Side-chain replacements in a minibinder for an Azospirillum ketosteroid isomerase-like protein

The target, a ketosteroid isomerase-like protein from Azospirillum: MLRNDDDHQLVAKAVAALRDAMLAGDGATLQAMTMDQLTYGHSNSRLEDKAGFVGSLDGKNAFKALDLSDHAIQVVGDVAIARHTFDCVNNLADGKTSTAHIKVLQVWTKVDGSWKLLARQASPLPA

The starting design, a minibinder of 64 residues: MPPLDENTPRGRLIKRIAQELAEIVEENISDYEERLRIIPRIVRLLSELTGASEDYFYQFFIPV

Structure prediction before any mutation:
């Protein structure tokens, strides 16, 4: 019971660290924070594995901005469910951008004292 | 420009066309920077032809 409050804080920090790594294109951190079994579901229902997810962001300037809000975190033993609103500005070619406004579910699992992302799914929100 | 009304027969067809075009791009253009140059051109055309917003179409071509 006492560790549930600590785990809640650790998961919140993991969610924030993942967001920072995605914005930075920091593939090494993305690799370290995710399970080999990761399934990453995009807002269009396409799934990527860990290699696809990391490779799509590593060393790239994919996001001009990425903001998470409306966080809800539930810890159940060694599993955590994180939900949040995800607002981003995507970089395209020639200074062009696009935006996304989506709802995200993440599944985190505790491995050797560290929380790692096991699954993520997004769905579109109305603009 | 407004988002597409997916609850009409026209809207469902447009959504399916956008999905198919996004798959064609992904399967046939492997170069990341080339995709980033081509996708906005496709999205602009879809938006102009349908009256739906570019952001609606970007969800299929630049998923997050």
């Amino acid at each position: 019971m006492l560790r549930n409050d600590d785990d809640h804080q650790l998961v919140a920090k993991a969610v924030a660290a993942l967001r920072d790594a995605m914005l930075a294109g920091d593939g090494a951190t993305l690799q370290a924070m995710t399970m080999d079994q990761l399934t990453y579901g995009h807002s269009n229902s396409r799934l990527e594995d860990k290699a696809g997810f990391v490779g799509s962001l590593d060393g790239k300037n994919a996001f001009k901005a990425l903001d998470l809000s409306d966080h809800a975190i539930q810890v159940v033993g060694d599993v955590a469910i994180a939900r949040h609103t995800f607002d981003c500005v995507n970089n395209l070619a020639d200074g062009k951008t696009s935006t996304a406004h989506i709802k995200v579910l993440q599944v985190w699992t505790k491995v050797d004292g560290s929380w790692k992302l096991l699954a993520r799914q997004a769905s579109p929100l109305p603009a | 420009m407004p988002p597409l009304d997916e609850n009409t027969p026209r809207g469902r067809l447009i959504k399916r066309i956008a999905q198919e075009l996004a798959e064609i791009v992904e399967e046939n253009i492997s170069d990341y920077e080339e995709r980033l140059r081509i996708i906005p051109r496709i999205v602009r055309l879809l938006s102009e032809l349908t009256g739906a917003s570019e952001d609606y179409f970007y969800q299929f071509f630049i998923p997050v």

In the starting model, the binder's second and third helices lay against the target segment from Leu92 to Thr99. Its C-terminal tail passed target His42 and Asn44 and ended in a pocket lined by target Phe63, Phe86 and Ile102, while its first helix reached target Arg46.

All structures and changes in binding described here were computed predictions, and none was measured. In each round, a script made one or more replacements in the best design so far.

1. The combination of p.Glu23Ala, p.Asp55Ile and p.Val64Ala was flagged as probably binding far more loosely than the starting design. Binder Val64 had sat against target Phe63, Phe86 and Ile102, and binder Asp55 had hydrogen-bonded to target Thr99; binder Glu23 had no lasting contact. Alanine would fill less of the pocket, and an isoleucine side chain cannot form hydrogen bonds. Either loss could have mattered, but the variant could not be placed reliably, and it was dropped.

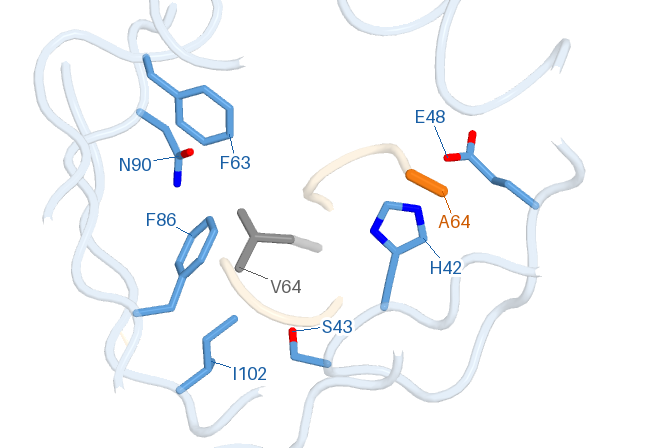
The p.Val64Ala replacement laid onto the earlier design's pose, with the old side chain gray, the new one orange and target residues, including Phe63, Phe86 and Ile102, blue. Only one of the repeated predictions is pictured each time, with dashes for its possible hydrogen bonds; the text goes by what most predictions agree on, which may be fewer bonds.

2. What p.Leu36Trp did, in the prediction, was reduce binding. The leucine, on the binder's second helix, had rested on target Leu92 and Ala93, whereas the tryptophan variant yielded no dependable complex. A rigid indole may have been a poor match for this small nonpolar patch. The starting design was kept.

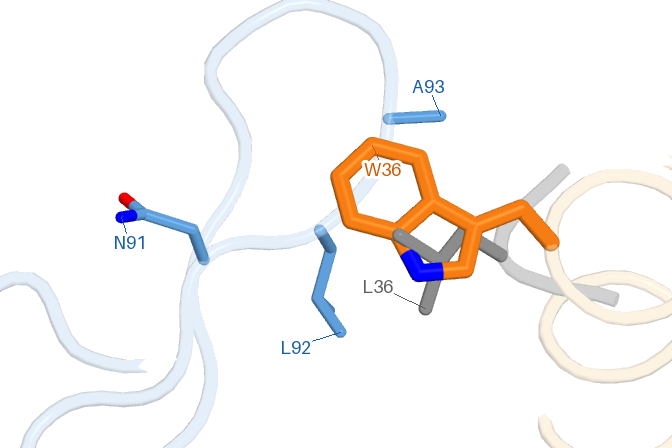
The p.Leu36Trp replacement beside target Asn91, Leu92 and Ala93.

3. With p.Leu36Asp, p.Tyr58His, p.Pro63Ala and p.Val64Ser, the complex was predicted to form far less readily. Binder Leu36 and Tyr58 had both touched target Leu92, binder Pro63 had lain against target His42 and Asn44, and binder Val64 had occupied the pocket. Each replacement removed nonpolar surface, a plausible cause of the decline, but the variant's position was uncertain and no single change could be blamed. None was retained.

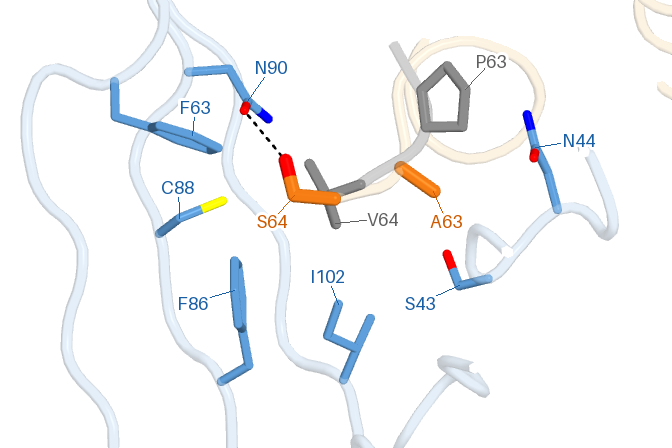
The p.Val64Ser and p.Pro63Ala replacements with target Ser43, Asn44, Phe63, Phe86 and Ile102.

4. The p.Arg37Tyr variant was set against the starting design, and its computed binding was about the same. Arginine and tyrosine at this second-helix position both leaned on target Ala93. An aromatic ring apparently served as well as arginine against so small a partner, and Arg37 stayed in the binder.

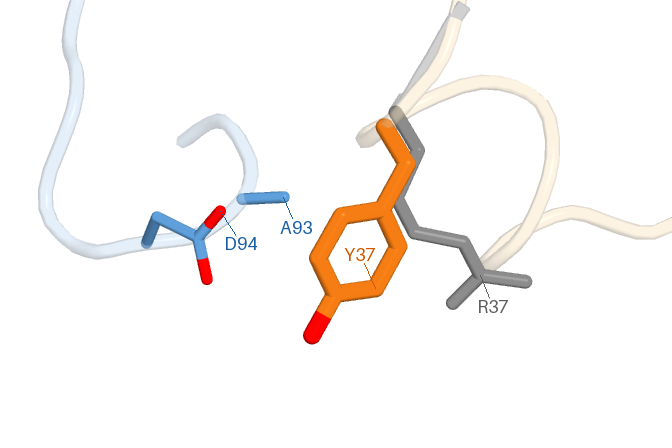
The p.Arg37Tyr replacement next to target Ala93 and Asp94.

5. The variant carrying p.Pro40Gln and p.Val64Gln looked like a better binder in the model, and became the best design so far. On the second helix, Pro40 had touched only target Leu92; Gln40 also reached target Ala93 and Lys96 and hydrogen-bonded to the Ala93 backbone. At the binder's terminus, Gln64 kept valine's contacts with target Phe63, Phe86 and Arg120, exchanged Ile102 for Cys88 and Ala100, shifted a backbone hydrogen bond from Ser43 to His42, and gained a hydrogen bond to Asn90. Elsewhere, binder Glu54 formed a salt bridge with target Lys96, and binder Leu36 left target Ala93. Glutamine can pack with its methylene groups while bonding through its amide, which may have suited both sites, although their shares of the gain were not separated.

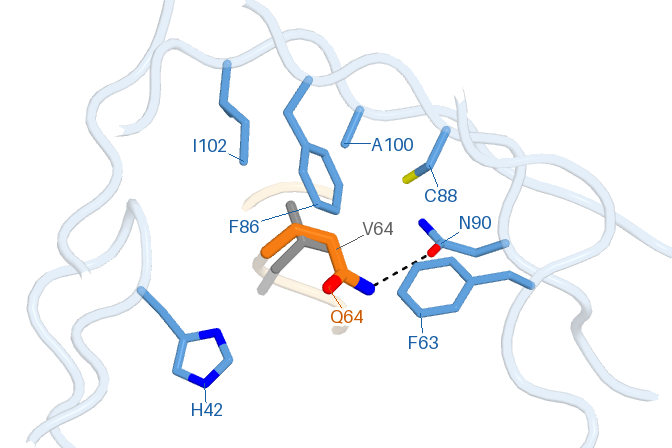
The p.Val64Gln replacement among target His42, Phe63, Phe86, Cys88, Asn90 and Ala100.

6. Checked in silico, p.Gln40Phe looked like a large downgrade from the best design so far. Phenylalanine still touched target Lys96, but lost glutamine's packing against target Leu92 and Ala93 and its hydrogen bond to the Ala93 backbone. The salt bridge from binder Glu54 to target Lys96 also disappeared. This isolated change suggested that the site preferred a flexible, hydrogen-bonding side chain to an aromatic ring, and the glutamine was kept.

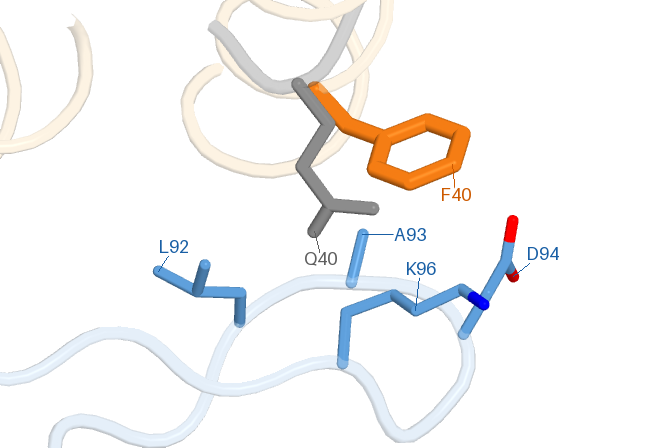
The p.Gln40Phe replacement with target Leu92, Ala93, Asp94 and Lys96.

7. The pair p.Gln40Phe and p.Asp55Ser was flagged in the prediction as probably far looser than the best design so far, and was discarded. Asp55, on the binder's third helix, had hydrogen-bonded to both the backbone and side chain of target Thr99. Serine might have been too short to do so, but no trustworthy arrangement emerged to show this, and the phenylalanine had already caused a large decline alone.

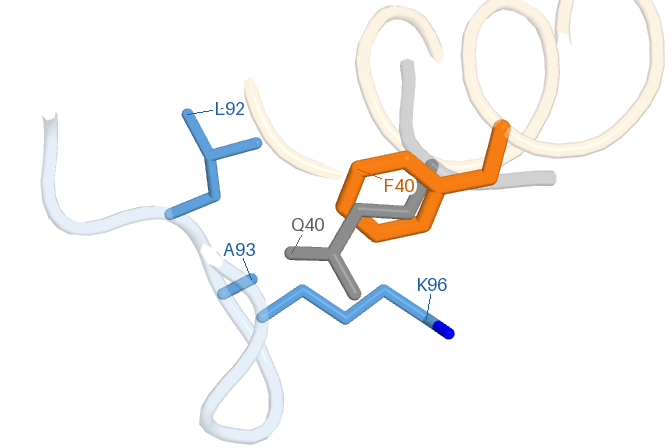
The p.Gln40Phe replacement near target Leu92, Ala93 and Lys96.

8. The modelled effect of p.Tyr32Lys, p.Tyr58Arg and p.Gln64Glu was to reduce binding sharply. Binder Tyr32 had lain against target Lys60, and binder Tyr58 against target Leu92, Lys96 and Ser98, so both replacements would bring positive charge near a lysine. Glutamate at position 64 would put a charged side chain into a largely nonpolar pocket. These remained possible explanations only, since the variant found no clear placement, and it was set aside.

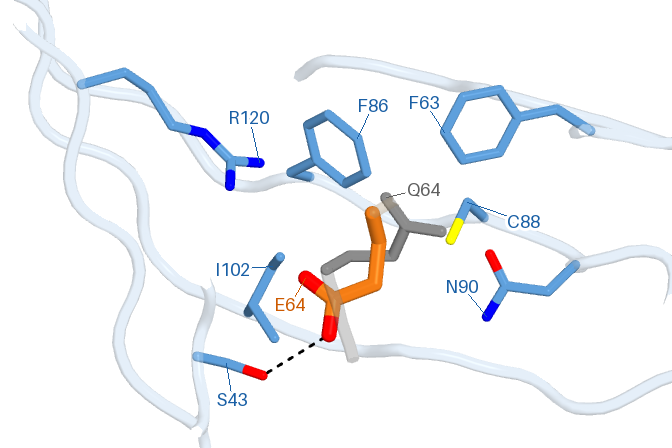
The p.Gln64Glu replacement with target Phe63, Phe86, Asn90 and Arg120.

9. Upon p.Glu26Tyr, p.Glu54Tyr, p.Tyr58Arg and p.Phe60Lys, the complex was expected to form much less readily. Binder Glu26 and Phe60 had only grazed target Arg46 and Asn44, respectively, whereas binder Glu54 and Tyr58 had both engaged target Lys96. Removing that lysine's acidic partner while adding an arginine nearby could have turned attraction into repulsion, though the new geometry was too uncertain to tell. The round 5 design stood.

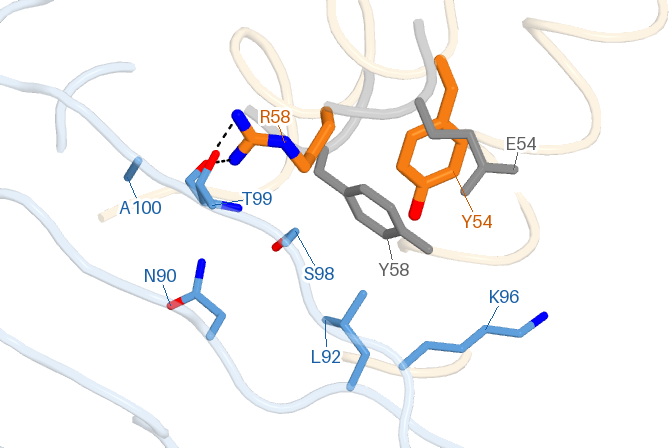
The p.Tyr58Arg and p.Glu54Tyr replacements beside target Leu92, Lys96, Ser98 and Thr99.

10. When the variant with p.Glu26Asn and p.Asp55Gln was set against the best design so far, its predicted binding was far inferior. The binder adopted a different pose in which neither new residue held a contact, giving up the hydrogen bonds to target Thr99 and a marginal touch on target Arg46. Glutamine's extra methylene may have spoiled the fit at Thr99, but the two changes were not tested separately. Both were rejected.

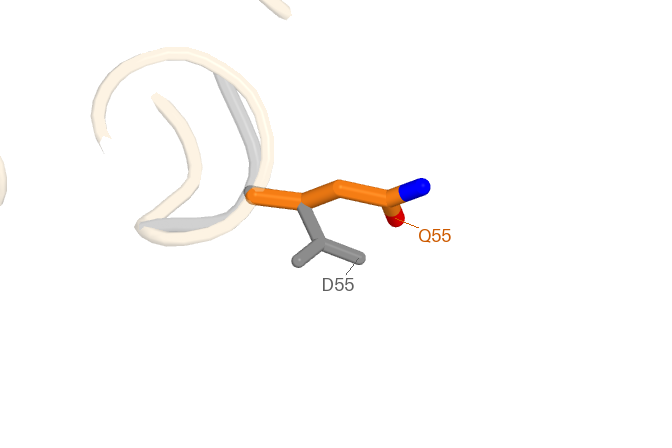
The p.Asp55Gln replacement, with the old binder laid onto the new pose and no target residue close enough to be drawn.

11. The variant combining p.Glu33Ile, p.Leu36Pro, p.Gln59Met and p.Ile62Val looked like a far worse binder in the computation, and was not pursued. Binder Leu36 and Ile62 had both met target Leu92, with Ile62 also on target Asn90; binder Glu33 and Gln59 had made little or no contact. No reliable complex was obtained. Proline lacks the backbone NH that a helix uses, so distortion of the second helix was one reasonable suspect.

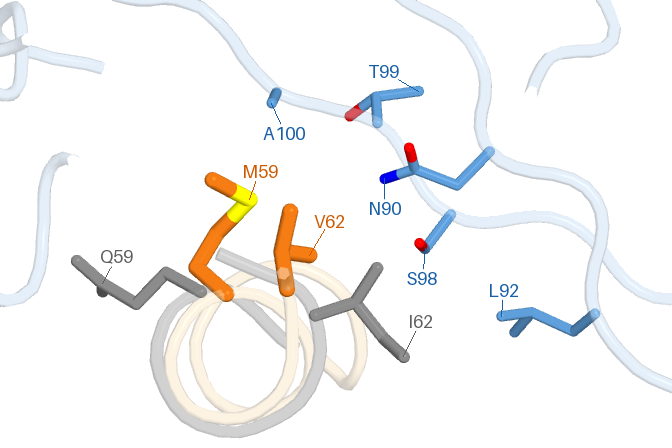
The p.Ile62Val and p.Gln59Met replacements laid onto the earlier design's pose, with target Asn90, Leu92, Ser98, Thr99 and Ala100.

12. An in silico check of p.Pro63Asn indicated a large downgrade. In the binder's tail, proline had packed against target His42 and Asn44; asparagine stayed on Asn44 and made hydrogen bonds to target His42 and Arg46. Farther away, however, binder Gln40 lost its hold on target Leu92 and the Ala93 backbone, and binder Asp55 lost its bond to the target Thr99 backbone. Proline's rigidity may have helped to seat the whole binder in a way that new local bonds could not replace. The proline was retained.

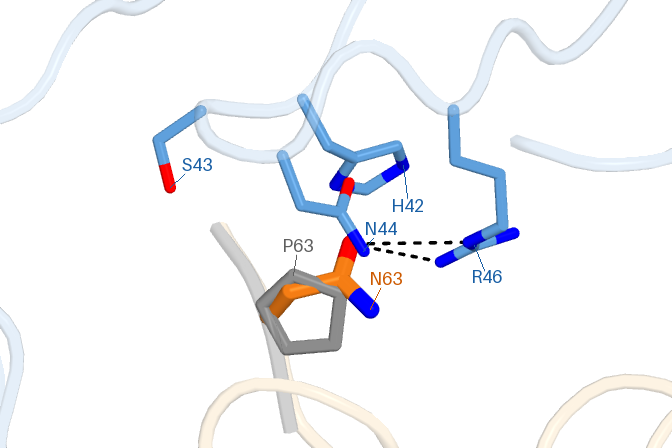
The p.Pro63Asn replacement with target His42, Ser43, Asn44 and Arg46.

13. The p.Asp55Asn variant was flagged by the model as probably tighter, and became the best design so far. Asparagine preserved aspartate's hydrogen bonds to the backbone and side chain of target Thr99 and added packing against that residue, although binder Glu54 lost its salt bridge with target Lys96. A neutral amide of the same reach, able to donate as well as accept hydrogen bonds, probably sat more comfortably against the threonine than a carboxylate did.

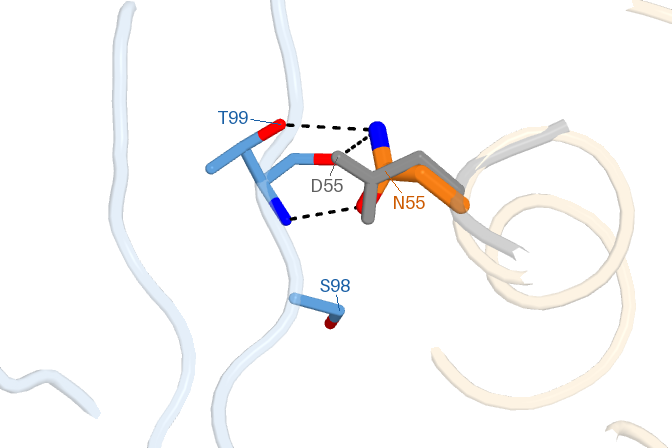
The p.Asp55Asn replacement beside target Ser98 and Thr99.

14. What p.Asn7Ser, p.Glu20Arg, p.Glu23Asp and p.Phe60Leu did together was boost predicted binding, and all four were carried forward. Binder positions 7, 20 and 23 had no persistent target contact before or after. On the third helix, Phe60 had brushed target Asn44, and Leu60 brushed both Asn44 and Arg46. Binder Glu54 regained its salt bridge with target Lys96, while binder Glu26 ceased to pack against target Arg46. These small shifts did not clearly explain the gain.

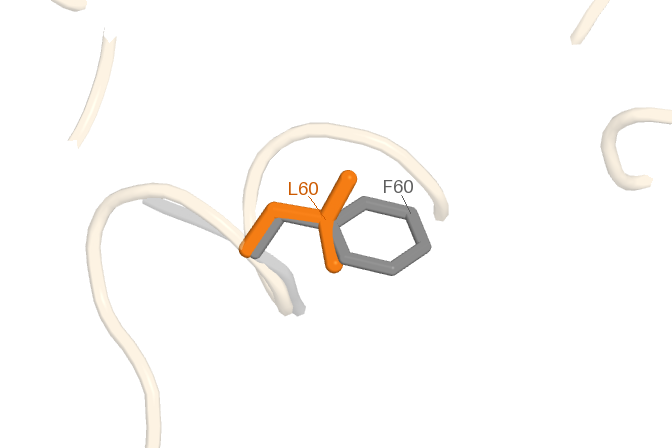
The p.Phe60Leu replacement, with no target residue near enough to be drawn.

15. After p.Arg37Tyr, p.Leu60Thr and p.Ile62Met, the complex was computed to form less readily, so the round 14 design was kept. Binder Tyr37 lacked arginine's light contacts with target Ala93 and Asp94, binder Thr60 grazed only target Asn44, and binder Met62 kept target Leu92 but lost Asn90. Other contacts lapsed, including the salt bridge to target Lys96, and binder Glu26 came close to the like-charged target Glu48. Since p.Arg37Tyr had been neutral in round 4, the other replacements were likelier causes, although that comparison involved an earlier design.

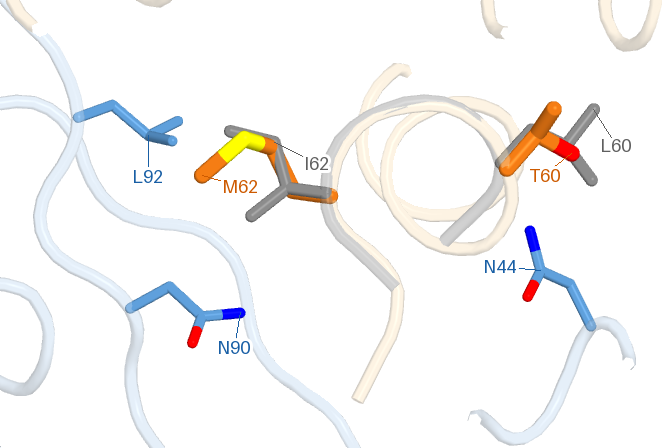
The p.Ile62Met and p.Leu60Thr replacements with target Asn44, Asn90 and Leu92.

16. Set against the best design so far, the p.Leu36Phe variant was far inferior in modelled binding. Phenylalanine touched target Ala93 as well as leucine's partner Leu92, and binder Glu26 regained its packing on target Arg46. However, binder Gln40 no longer packed against target Leu92 or Lys96, and the salt bridge to Lys96 was lost. The ring may have displaced its neighbours from the target. Since the larger tryptophan had cost less in an earlier design, size alone seemed an incomplete explanation. Leucine stayed.

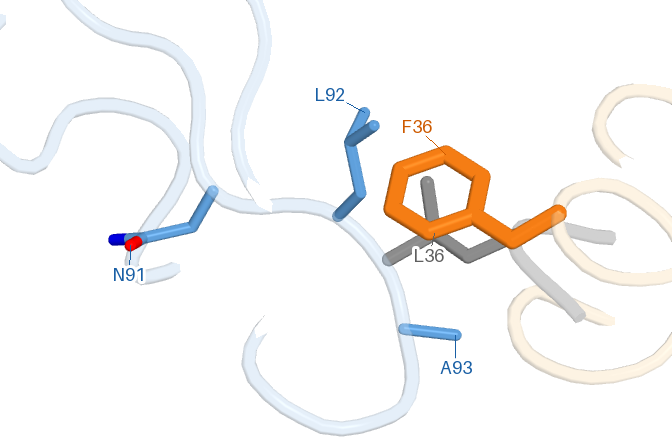
The p.Leu36Phe replacement next to target Asn91, Leu92 and Ala93.

17. The variant with p.Gln19Leu, p.Glu26Lys and p.Glu33Asp looked like a better binder in the prediction, and became the best design so far. On the first helix, Gln19 had scarcely reached target Asn44, whereas Leu19 packed against Asn44 and Arg46. Binder Glu26 had grazed target Arg46, whereas Lys26 formed a salt bridge with target Glu48. Binder Asp33 gave up a faint contact with target Ala93, and binder Pro63 stopped packing against target Arg46. Added nonpolar contact and a complementary charge plausibly anchored the first helix, though neither was isolated.

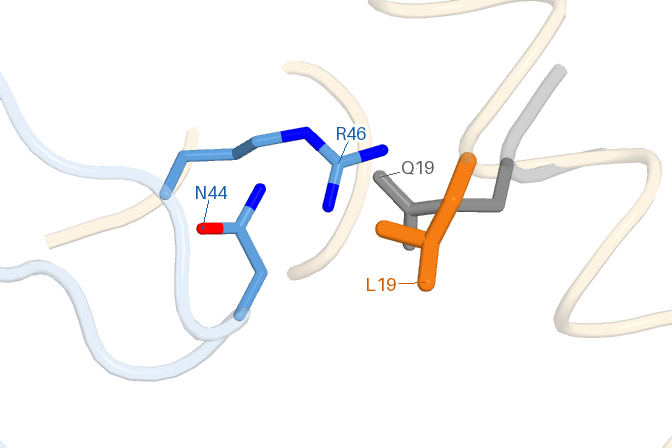
The p.Gln19Leu replacement beside target Asn44 and Arg46.

18. Checked in silico, p.Leu19Asn, p.Gln40Met, p.Ile62Leu and p.Gln64Asn together looked like a downgrade, and were not adopted. Binder Asn19 traded leucine's packing for a backbone hydrogen bond to target Arg46. Binder Met40 packed as glutamine had but lacked the bond to the target Ala93 backbone, and binder Leu62 lost a slight contact with target Asn90. The shorter Asn64 still bonded to target Asn90 and touched Ala100, but no longer met Phe63, Phe86 or Cys88, and its backbone bonds moved from target His42 and Arg120 to Ser43. Binder Glu54 and Tyr58 also parted from target Lys96. Any of these losses could have contributed.

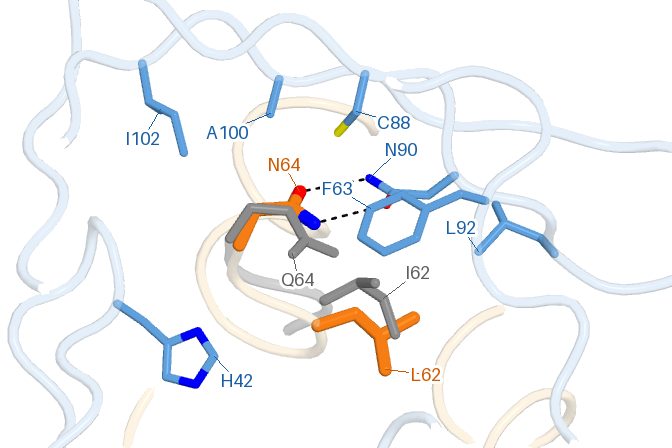
The p.Gln64Asn and p.Ile62Leu replacements with target His42, Phe63, Asn90, Leu92 and Ala100.

The best design overall was that of round 17: MPPLDESTPRGRLIKRIALRLADIVKENISDYDERLRIIQRIVRLLSELTGASENYFYQLFIPQ

It carried p.Asn7Ser, p.Gln19Leu, p.Glu20Arg, p.Glu23Asp, p.Glu26Lys, p.Glu33Asp, p.Pro40Gln, p.Asp55Asn, p.Phe60Leu and p.Val64Gln, and was predicted to bind far better than the starting design. Its confidently modelled interface also included salt bridges from binder Asp23 to target Arg46 and from binder Arg37 to target Asp94.

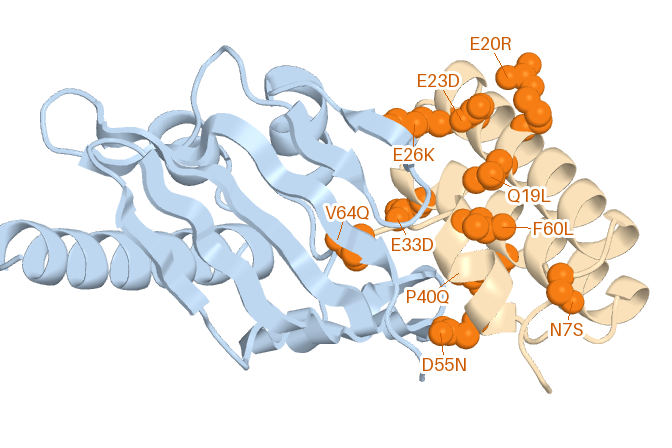
The whole final complex, with the target pale blue, the binder pale orange and the side chains that differ from the start as orange spheres.

For this target, the predictions favored binder amides that both packed and hydrogen-bonded: Gln40 at target Leu92, Ala93 and Lys96, Asn55 at target Thr99, and Gln64 in the aromatic pocket beside target Asn90. They also favored leucine at binder position 36 and proline at 63. Single replacements supported the choices at 36, 40, 55 and 63. Support came only from combined changes for Gln64, for binder Glu54 and Tyr58 around target Lys96, and for a nonpolar Leu19 and positive Lys26 facing the target stretch from Asn44 to Glu48.

The predictions argued against aromatic rings at binder positions 36 and 40, and against exchanging Pro63 for asparagine despite its extra hydrogen bonds. Less certainly, they disfavored a longer amide at 55, a short or charged side chain at 64, and positive charge near target Lys60 or Lys96.